# Designing a minibinder for a bacterial polyketide cyclase/dehydrase

The target is a bacterial polyketide cyclase/dehydrase.

Target sequence: MASIRKDIEIDAPAAAVWDAVRDVGQIHTRFVPGFVTDTKLEEGARIVTFANGLVVRELILDLDEDRRRLAYAVSGSEMMSHHSASFEVVPEGEGRCRLVWIADFLPHEAAEPVGGMMTEGAAIMQAALGRKGGG

Starting binder: NRRKVMLIILKIIYLFSQLKNREKFLELMKELKKLGTKKDIEKAVSLAKNQYEYYKKNMSDEQKEEAKEYIKELEKMAKEK

The predicted pose of the binder on its target:
Amino acid sequence: MASIRKDIEIDAPAAAVWDAVRDVGQIHTRFVPGFVTDTKLEEGARIVTFANGLVVRELILDLDEDRRRLAYAVSGSEMMSHHSASFEVVPEGEGRCRLVWIADFLPHEAAEPVGGMMTEGAAIMQAALGRKGGG
Amino acid sequence: NRRKVMLIILKIIYLFSQLKNREKFLELMKELKKLGTKKDIEKAVSLAKNQYEYYKKNMSDEQKEEAKEYIKELEKMAKEK
């Protein structure tokens, strides 16, 4: 099973970052602008469109306000037979936090392209959620 | 199967953003031509063009020309399939 972890240091309070992460229908505006160009909500899922035209359906598995954790899974993929992922926001003192992004998936051969997308997404998340927003 | 073709397309798109490994890119294109339908190759063309538009602001003139050449190669493959 391929497993990728990104630890994203963000120059913003954990609560502010969580507010963006939990807003599951606005990832193209708040979370990963430009990298994702559209998000449409369905019952229990979101349809995510990337700038390159890829469209991915993500089931929202759990939204835990106390843990500041969102669990989701890609469904209906022709490429991946299994996918499960999460974002968790961990405070790191005043005004800073760490966004922990884990994805577990099959087949193992998807690790390189999925990892590349996660690296790009992580950079955008750090920039979008950090100090540029005044907070 | 379909999963293998989709993985090939994604790997092509990933390498397209890096533009550093022409030999591997050509290997993946050969596999796509062998295993993919015309429609699969046309999807790769569409994704590659969009990937170019997304990354071109960070490309040198040489990288832009290389990317355009890869897109032309994919378009030719789709036409011949």
């Amino acid at each position: 099973m391929a497993s990728i972890r990104k630890d994203i240091e963000i120059d913003a309070p954990a609560a502010a970052v969580w507010d963006a992460v939990r807003d599951v229908g606005q990832i193209h505006t708040r979370f990963v602008p430009g990298f994702v160009t559209d998000t449409k909500l369905e019952e229990g899922a979101r349809i995510v469109t990337f700038a390159n035209g890829l469209v991915v359906r993500e089931l929202i598995l759990d939204l835990d306000e106390d843990r500041r954790r969102l669990a989701y899974a890609v469904s209906g993929s022709e490429m991946m037979s299994h996918h499960s992922a999460s974002f968790e926001v961990v405070p790191e003192g005043e005004g800073r936090c760490r966004l922990v992004w884990i994805a577990d998936f099959l087949p193992h051969e998807a690790a390189e392209p999925v990892g590349g997308m996660m690296t790009e997404g992580a950079a955008i998340m750090q920039a979008a959620l950090g100090r540029k927003g005044g907070g | 199967n379909r999963r293998k073709v989709m993985l090939i397309i994604l790997k092509i798109i990933y390498l397209f953003s890096q533009l550093k490994n022409r030999e591997k890119f050509l290997e993946l294109m050969k596999e796509l031509k062998k295993l993919g339908t015309k429609k699969d190759i046309e999807k790769a063309v569409s994704l590659a063009k969009n990937q170019y538009e997304y990354y071109k602001k960070n490309m040198s003139d040489e990288q832009k020309e290389e990317a355009k050449e890869y897109i032309k190669e994919l378009e030719k493959m789709a036409k011949e399939k």

Every structure and binding outcome here is computed rather than measured.

## Y54R

Does Y54R make the starting design, our first template, a better or a worse binder?

Prediction: A much worse binder. In the binder's third helix, Tyr54 rests against the target's Phe35 and Ala51 and hydrogen-bonds to its Glu120. Arginine could in principle pair with that glutamate, but the mutant has no reliable docked structure, suggesting that the aromatic ring matters.

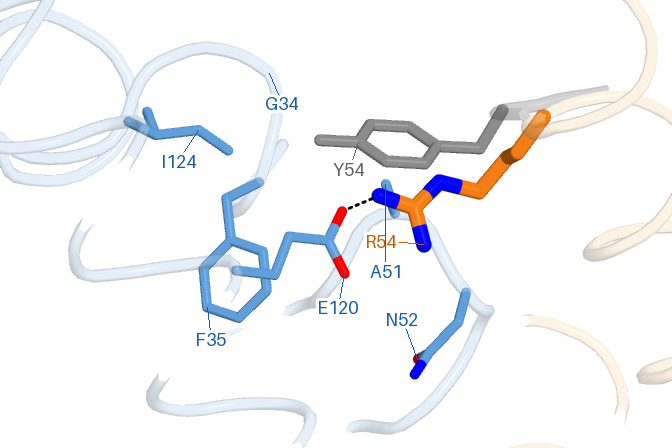
Y54R near the target's Phe35, Ala51 and Glu120, with the old side chain gray, the new one orange and target residues blue. Dashes in these pictures mark polar contacts in a single prediction; the description keeps to bonds found in a majority of the models.

## Y54V

What does Y54V do to affinity for the target?

Prediction: It lowers it. Valine still touches the target's Ala51 but is too short for Phe35 and cannot hydrogen-bond to Glu120. The binder's Tyr55 picks up a hydrogen bond to that glutamate, apparently without making up the loss.

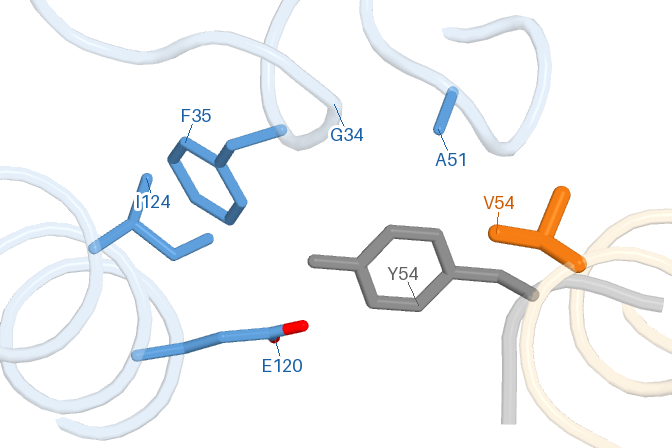
Y54V beside the target's Phe35, Ala51 and Glu120.

## R2Y/R3Q/K24R/L47V

How would a binder carrying R2Y/R3Q/K24R/L47V fare against the template?

Prediction: Likely far worse, with no dependable placement on the target. In the template's first helix, Arg2 grazes the target's Glu78, while Arg3 lies against Met79 and Pro107 and hydrogen-bonds to the Met79 backbone. The binder's second-helix Lys24 forms a salt bridge with the target's Glu112, and its third-helix Leu47 covers Gly53 and Leu54. With all of these changed together, no single substitution can be blamed.

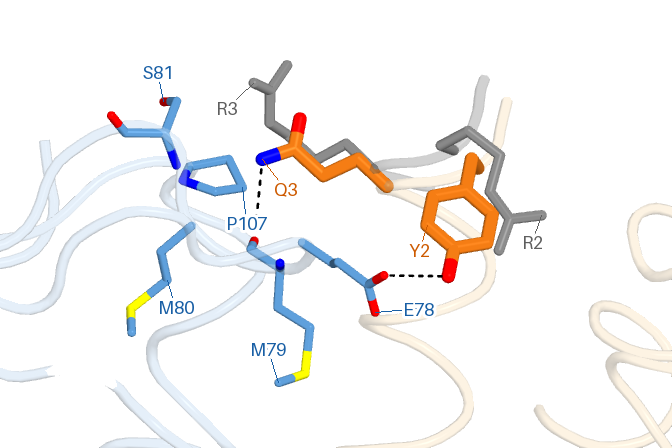
R3Q and R2Y near the target's Glu78, Met79 and Pro107.

## R3H/I13M/Q51A/Y55W

Is the R3H/I13M/Q51A/Y55W mutant a stronger or a weaker binder?

Prediction: Much weaker, and its binding mode is uncertain. Besides replacing the binder's Arg3, it alters Ile13, which brushes the target's Asn52, and Tyr55, which leans on Glu120. Alanine also cannot make the hydrogen bond from the binder's Gln51 to Asn52. Any of these could contribute.

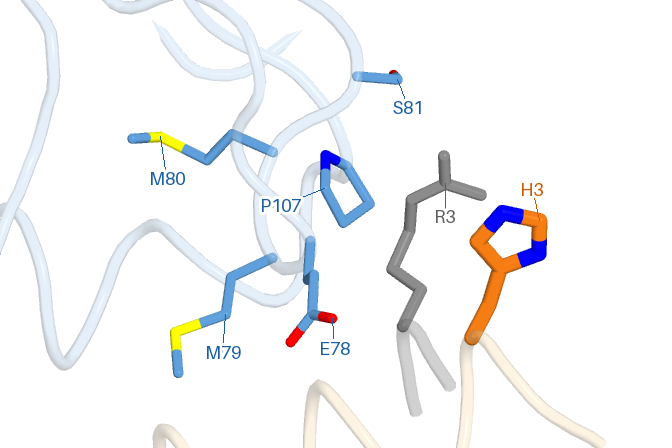
R3H near the target's Met79, Ser81 and Pro107.

## R2N/L10V/L47F/Y54D

What happens to affinity with R2N/L10V/L47F/Y54D?

Prediction: It falls sharply, and no convincing complex emerges. The binder's first-helix Leu10, which sits on the target's Met79 and Pro113, is shortened, while Leu47 grows bulkier. Aspartate replaces the Tyr54 ring with a negative charge near the target's Glu120. That is a plausible culprit, though this mutant does not isolate it.

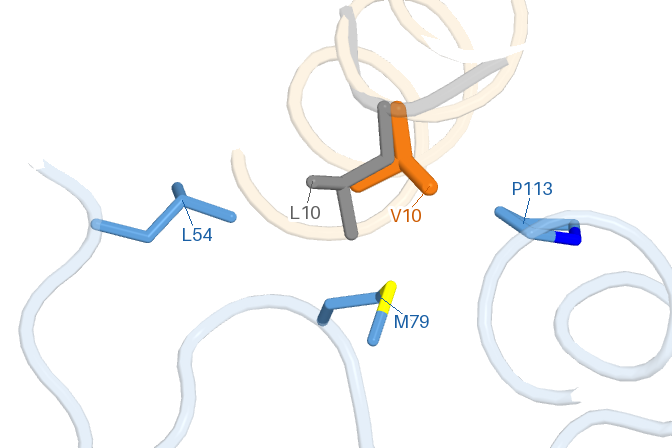
L10V overlaid on the template's pose, near the target's Leu54, Met79 and Pro113.

## L10F

With L10F alone, how would the binder compare with the template?

Prediction: Likely on par. Phenylalanine keeps leucine's contacts with the target's Met79 and Pro113 and extends to Leu54, Val114 and Met117. This hydrophobic patch has room for a ring, but the broader contact brings no clear gain, and the template stays unchanged.

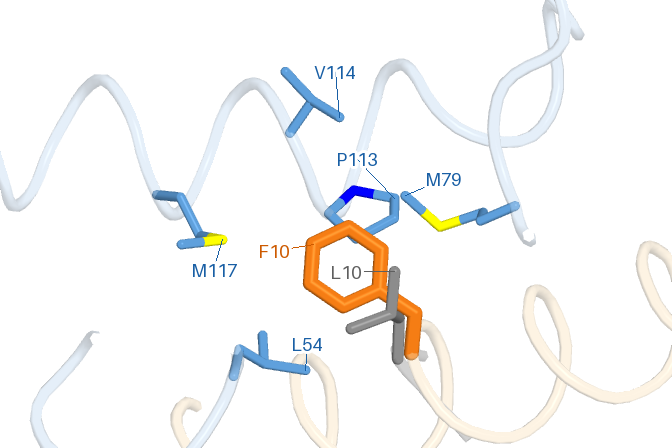
L10F among the target's Leu54, Met79, Pro113, Val114 and Met117.

## N50H

Does N50H turn this into a better or a worse binder?

Prediction: A worse one. The binder's third-helix Asn50 hydrogen-bonds to the backbone of the target's Asn52. Histidine touches Asn52 and Gly53 but loses that bond, even as the binder's Tyr55 gains one to Glu120. The small amide probably fits the backbone's geometry better.

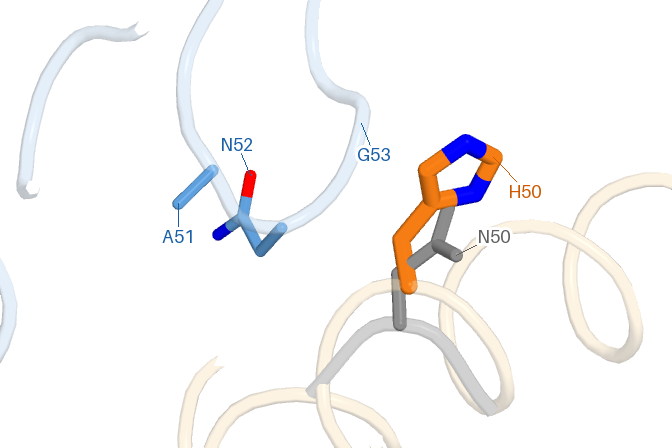
N50H beside the target's Asn52 and Gly53.

## L47Q

How does L47Q affect affinity?

Prediction: It lowers it. The binder's Leu47 lies snugly on the target's Gly53 and Leu54, whereas glutamine only skims these and Asn52. A polar amide seems a poor substitute on this nonpolar surface, and a new bond from the binder's Tyr55 to Glu120 does not rescue it.

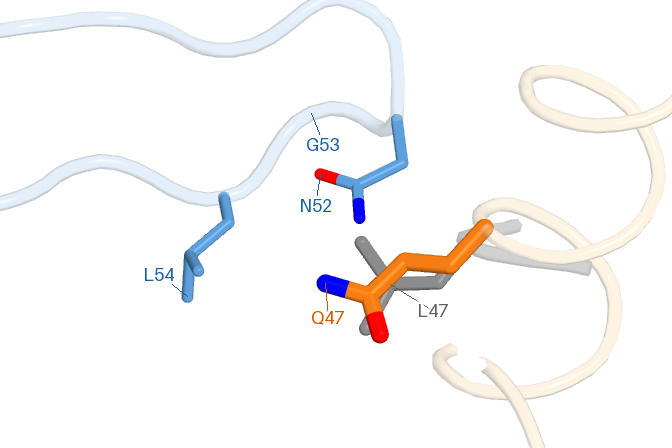
L47Q near the target's Asn52, Gly53 and Leu54.

## Y14H

Were the binder to carry Y14H, how would it fare?

Prediction: Likely better than the template. In the binder's first helix, Tyr14 lies along the target's Glu112, Pro113 and Gly116. Histidine gives up Gly116 and keeps the others, while the binder's Gln51 settles against Asn52. A smaller polar ring may suit the neighboring glutamate, but the contacts do not clearly explain the gain. This mutant becomes the template.

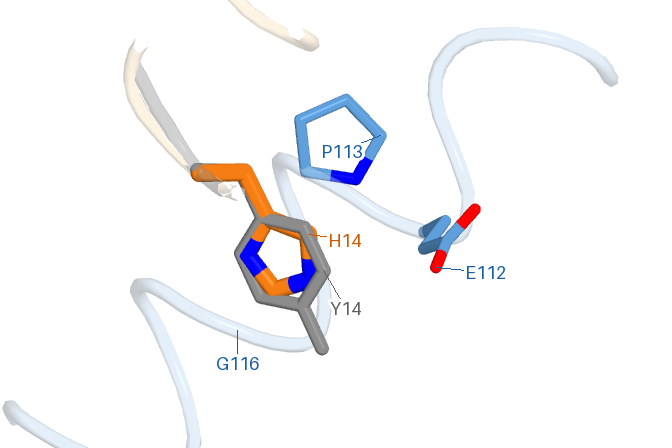
Y14H beside the target's Glu112, Pro113 and Gly116.

## R2K/M6K/I13Y/Y54E

Does R2K/M6K/I13Y/Y54E improve or weaken the new template?

Prediction: It weakens it greatly, leaving no trustworthy docked structure. In this template, the binder's Arg2 forms a salt bridge with the target's Glu78, and Met6 rests on Glu78 and Met79. Both become lysine, Ile13 grows, and Tyr54 turns acidic near the target's Glu120. Lost packing and charge repulsion are both possible causes.

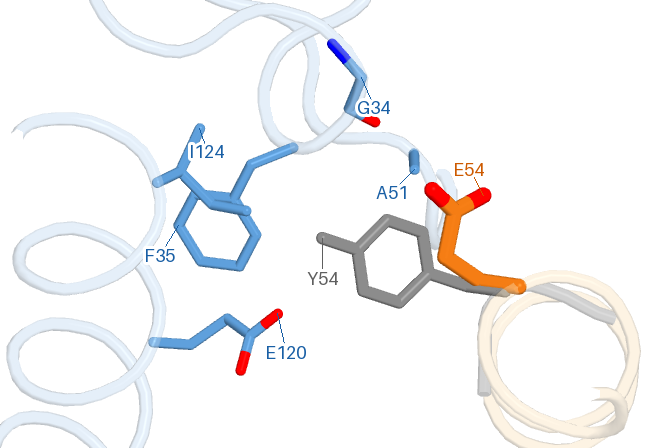
Y54E overlaid on the template's pose, near the target's Phe35, Ala51 and Glu120.

## R3I

What does R3I do to affinity?

Prediction: It leaves it about the same. Isoleucine retains the contacts of the binder's Arg3 with the target's Ser81 and Pro107 but loses Met79, backbone hydrogen bond included. The binder's Arg2 also lets go of Glu78. These polar links appear dispensable here, though with nothing gained the template keeps Arg3.

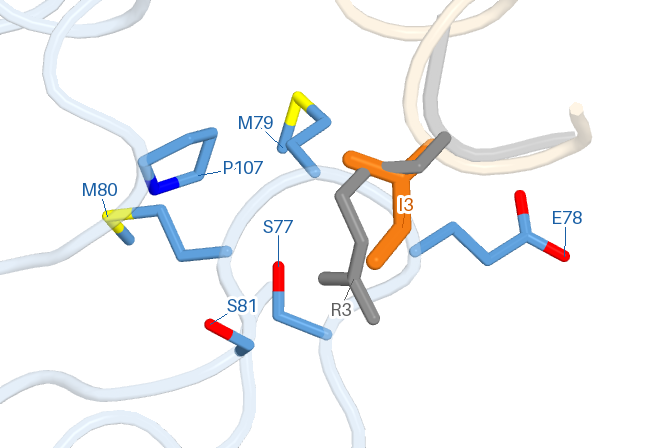
R3I near the target's Met79, Ser81 and Pro107.

## L47I

How would an L47I mutant measure up to the template?

Prediction: Likely worse. Isoleucine still meets the target's Leu54 but trades Gly53 for Asn52, and the binder's Tyr54 stops packing against Glu120. The two side chains are similarly hydrophobic, so shape probably matters: isoleucine branches closer to the backbone.

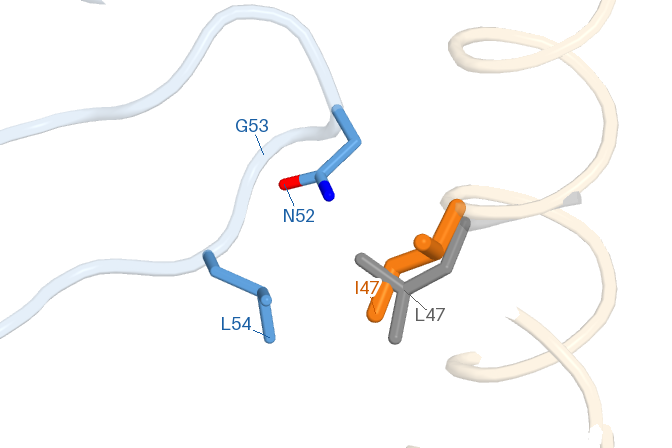
L47I beside the target's Asn52, Gly53 and Leu54.

## L47R

Does L47R give a better or a worse binder?

Prediction: Neither; it stays comparable and is not carried forward. Arginine loses the target's Gly53 but keeps Leu54, perhaps using its long hydrocarbon stem. The binder's Tyr54 gains contact with Gly34 and a hydrogen bond to the Phe35 backbone. That may offset losses in the binder's first helix, where Arg2, Arg3 and Lys11 release the target's Glu78, Ser81 and Pro113, respectively.

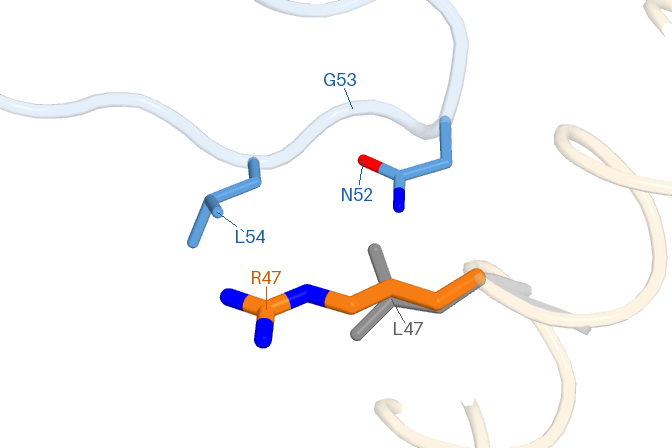
L47R near the target's Gly53 and Leu54.

## L47A

Where does L47A leave affinity?

Prediction: Far lower, with no credible bound arrangement. Alanine's methyl group is presumably too short to cover the target's Gly53 and Leu54 as leucine does. Together with the other single substitutions here, this suggests that the position needs both reach and a suitable shape.

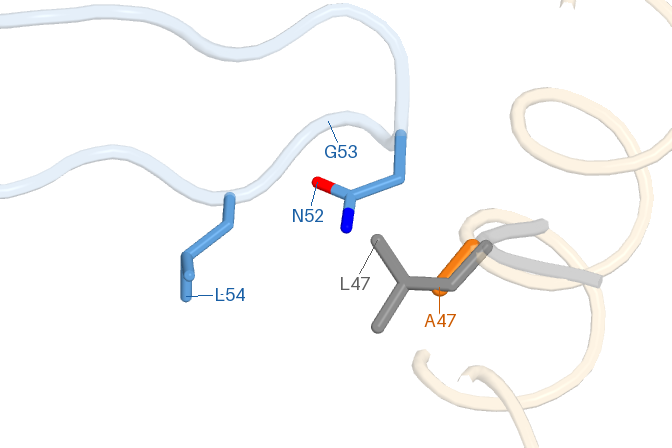
L47A near the target's Asn52, Gly53 and Leu54.

## K11F

If the binder carried K11F, how would it fare against the template?

Prediction: Likely far better. The binder's first-helix Lys11 touches only the target's Pro113, while phenylalanine lies against both Pro113 and Glu112. Aromatic rings stack well on proline, which may explain the gain. It comes even though the binder's Lys24 loses its salt bridge to Glu112 and Arg3 leaves Ser81. K11F joins Y14H in the template.

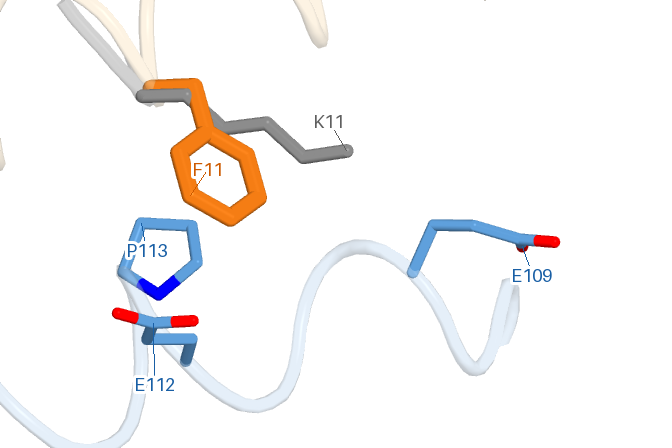
K11F beside the target's Glu112 and Pro113.

## L10F/F16L/E23K/N58R

Is the binder better or worse with L10F/F16L/E23K/N58R?

Prediction: Better. The binder's Phe10 again adds the target's Leu54, Val114 and Met117 to its contacts. In the third helix, Arg58 forms a salt bridge with the target's Glu120, where asparagine made no lasting contact. Binder positions 16 and 23 have no persistent target contact before or after.

The salt bridge is an appealing explanation, since L10F alone was neutral in an earlier template, but N58R is never tested separately. The whole set enters the template.

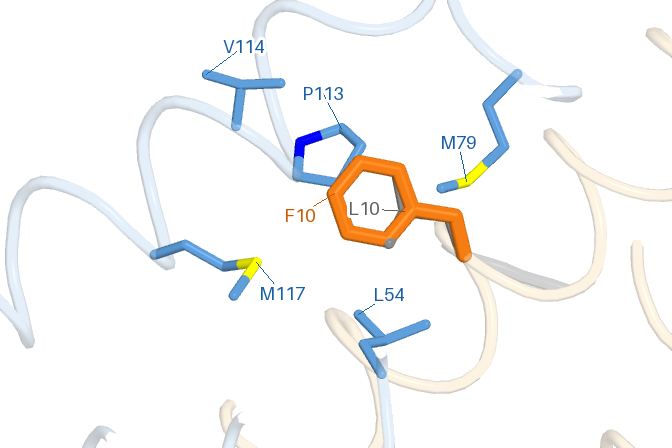
L10F among the target's Leu54, Met79, Pro113, Val114 and Met117.

## R2S/M6F/F10I/Y54E

What does R2S/M6F/F10I/Y54E do to affinity?

Prediction: It lowers it greatly. The binder's Ser2 loses the salt bridge to the target's Glu78, and Ile10 no longer reaches Val114 or Met117, though Phe6 keeps methionine's partners, Glu78 and Met79. The binder's Glu54 holds only Ala51, giving up Phe35 and Glu120, and His14 loses a hydrogen bond to Glu112.

A new hydrogen bond from the binder's Arg3 to the target's Met80 backbone apparently cannot compensate. The result fits the earlier Tyr54 replacements, but the blame may be shared.

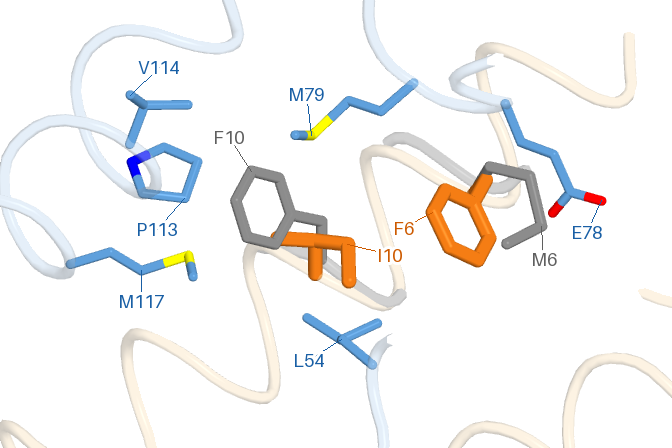
F10I and M6F near the target's Glu78, Met79, Pro113, Val114 and Met117.

## The final design

The best design carries L10F/K11F/Y14H/F16L/E23K/N58R. It is predicted to bind far better than the starting binder, with a confidently modelled interface.

Final binder: NRRKVMLIIFFIIHLLSQLKNRKKFLELMKELKKLGTKKDIEKAVSLAKNQYEYYKKRMSDEQKEEAKEYIKELEKMAKEK

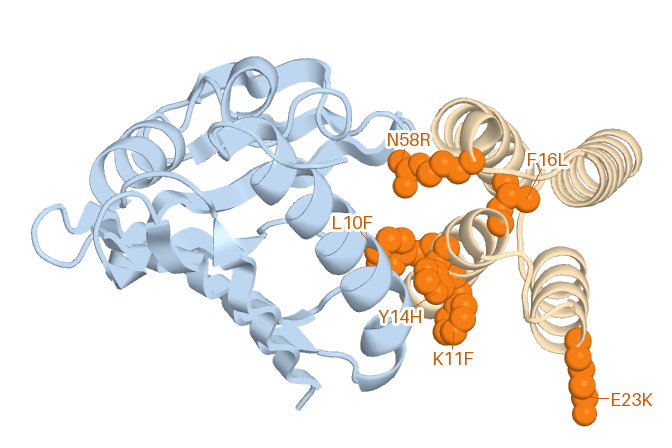
The final complex, with the target pale blue, the binder pale orange and side chains that differ from the start as orange spheres.

## What this target wants

On the binder's first helix, the predictions favor rings facing the target's Glu112 and Pro113: phenylalanine at position 11, the largest single gain, and histidine at 14. Position 10 accepts leucine or phenylalanine against the hydrophobic patch around the target's Met79, which the binder's Met6 and Leu7 also cover. Position 3 tolerates either arginine or isoleucine.

On the third helix, they favor tyrosine at 54, which combines packing on the target's Phe35 and Ala51 with a hydrogen bond to Glu120. They also favor asparagine at 50 for the target's Asn52 backbone, and leucine at 47 for Gly53 and Leu54, with arginine a comparable alternative. Arginine at 58 complements the target's Glu120, though its benefit is seen only in combination.

The changes to avoid, judging by the predictions, are histidine at binder position 50 and alanine, glutamine or isoleucine at 47. Above all, keep Tyr54: every mutant that replaces it, alone or with other substitutions, is predicted to bind less well.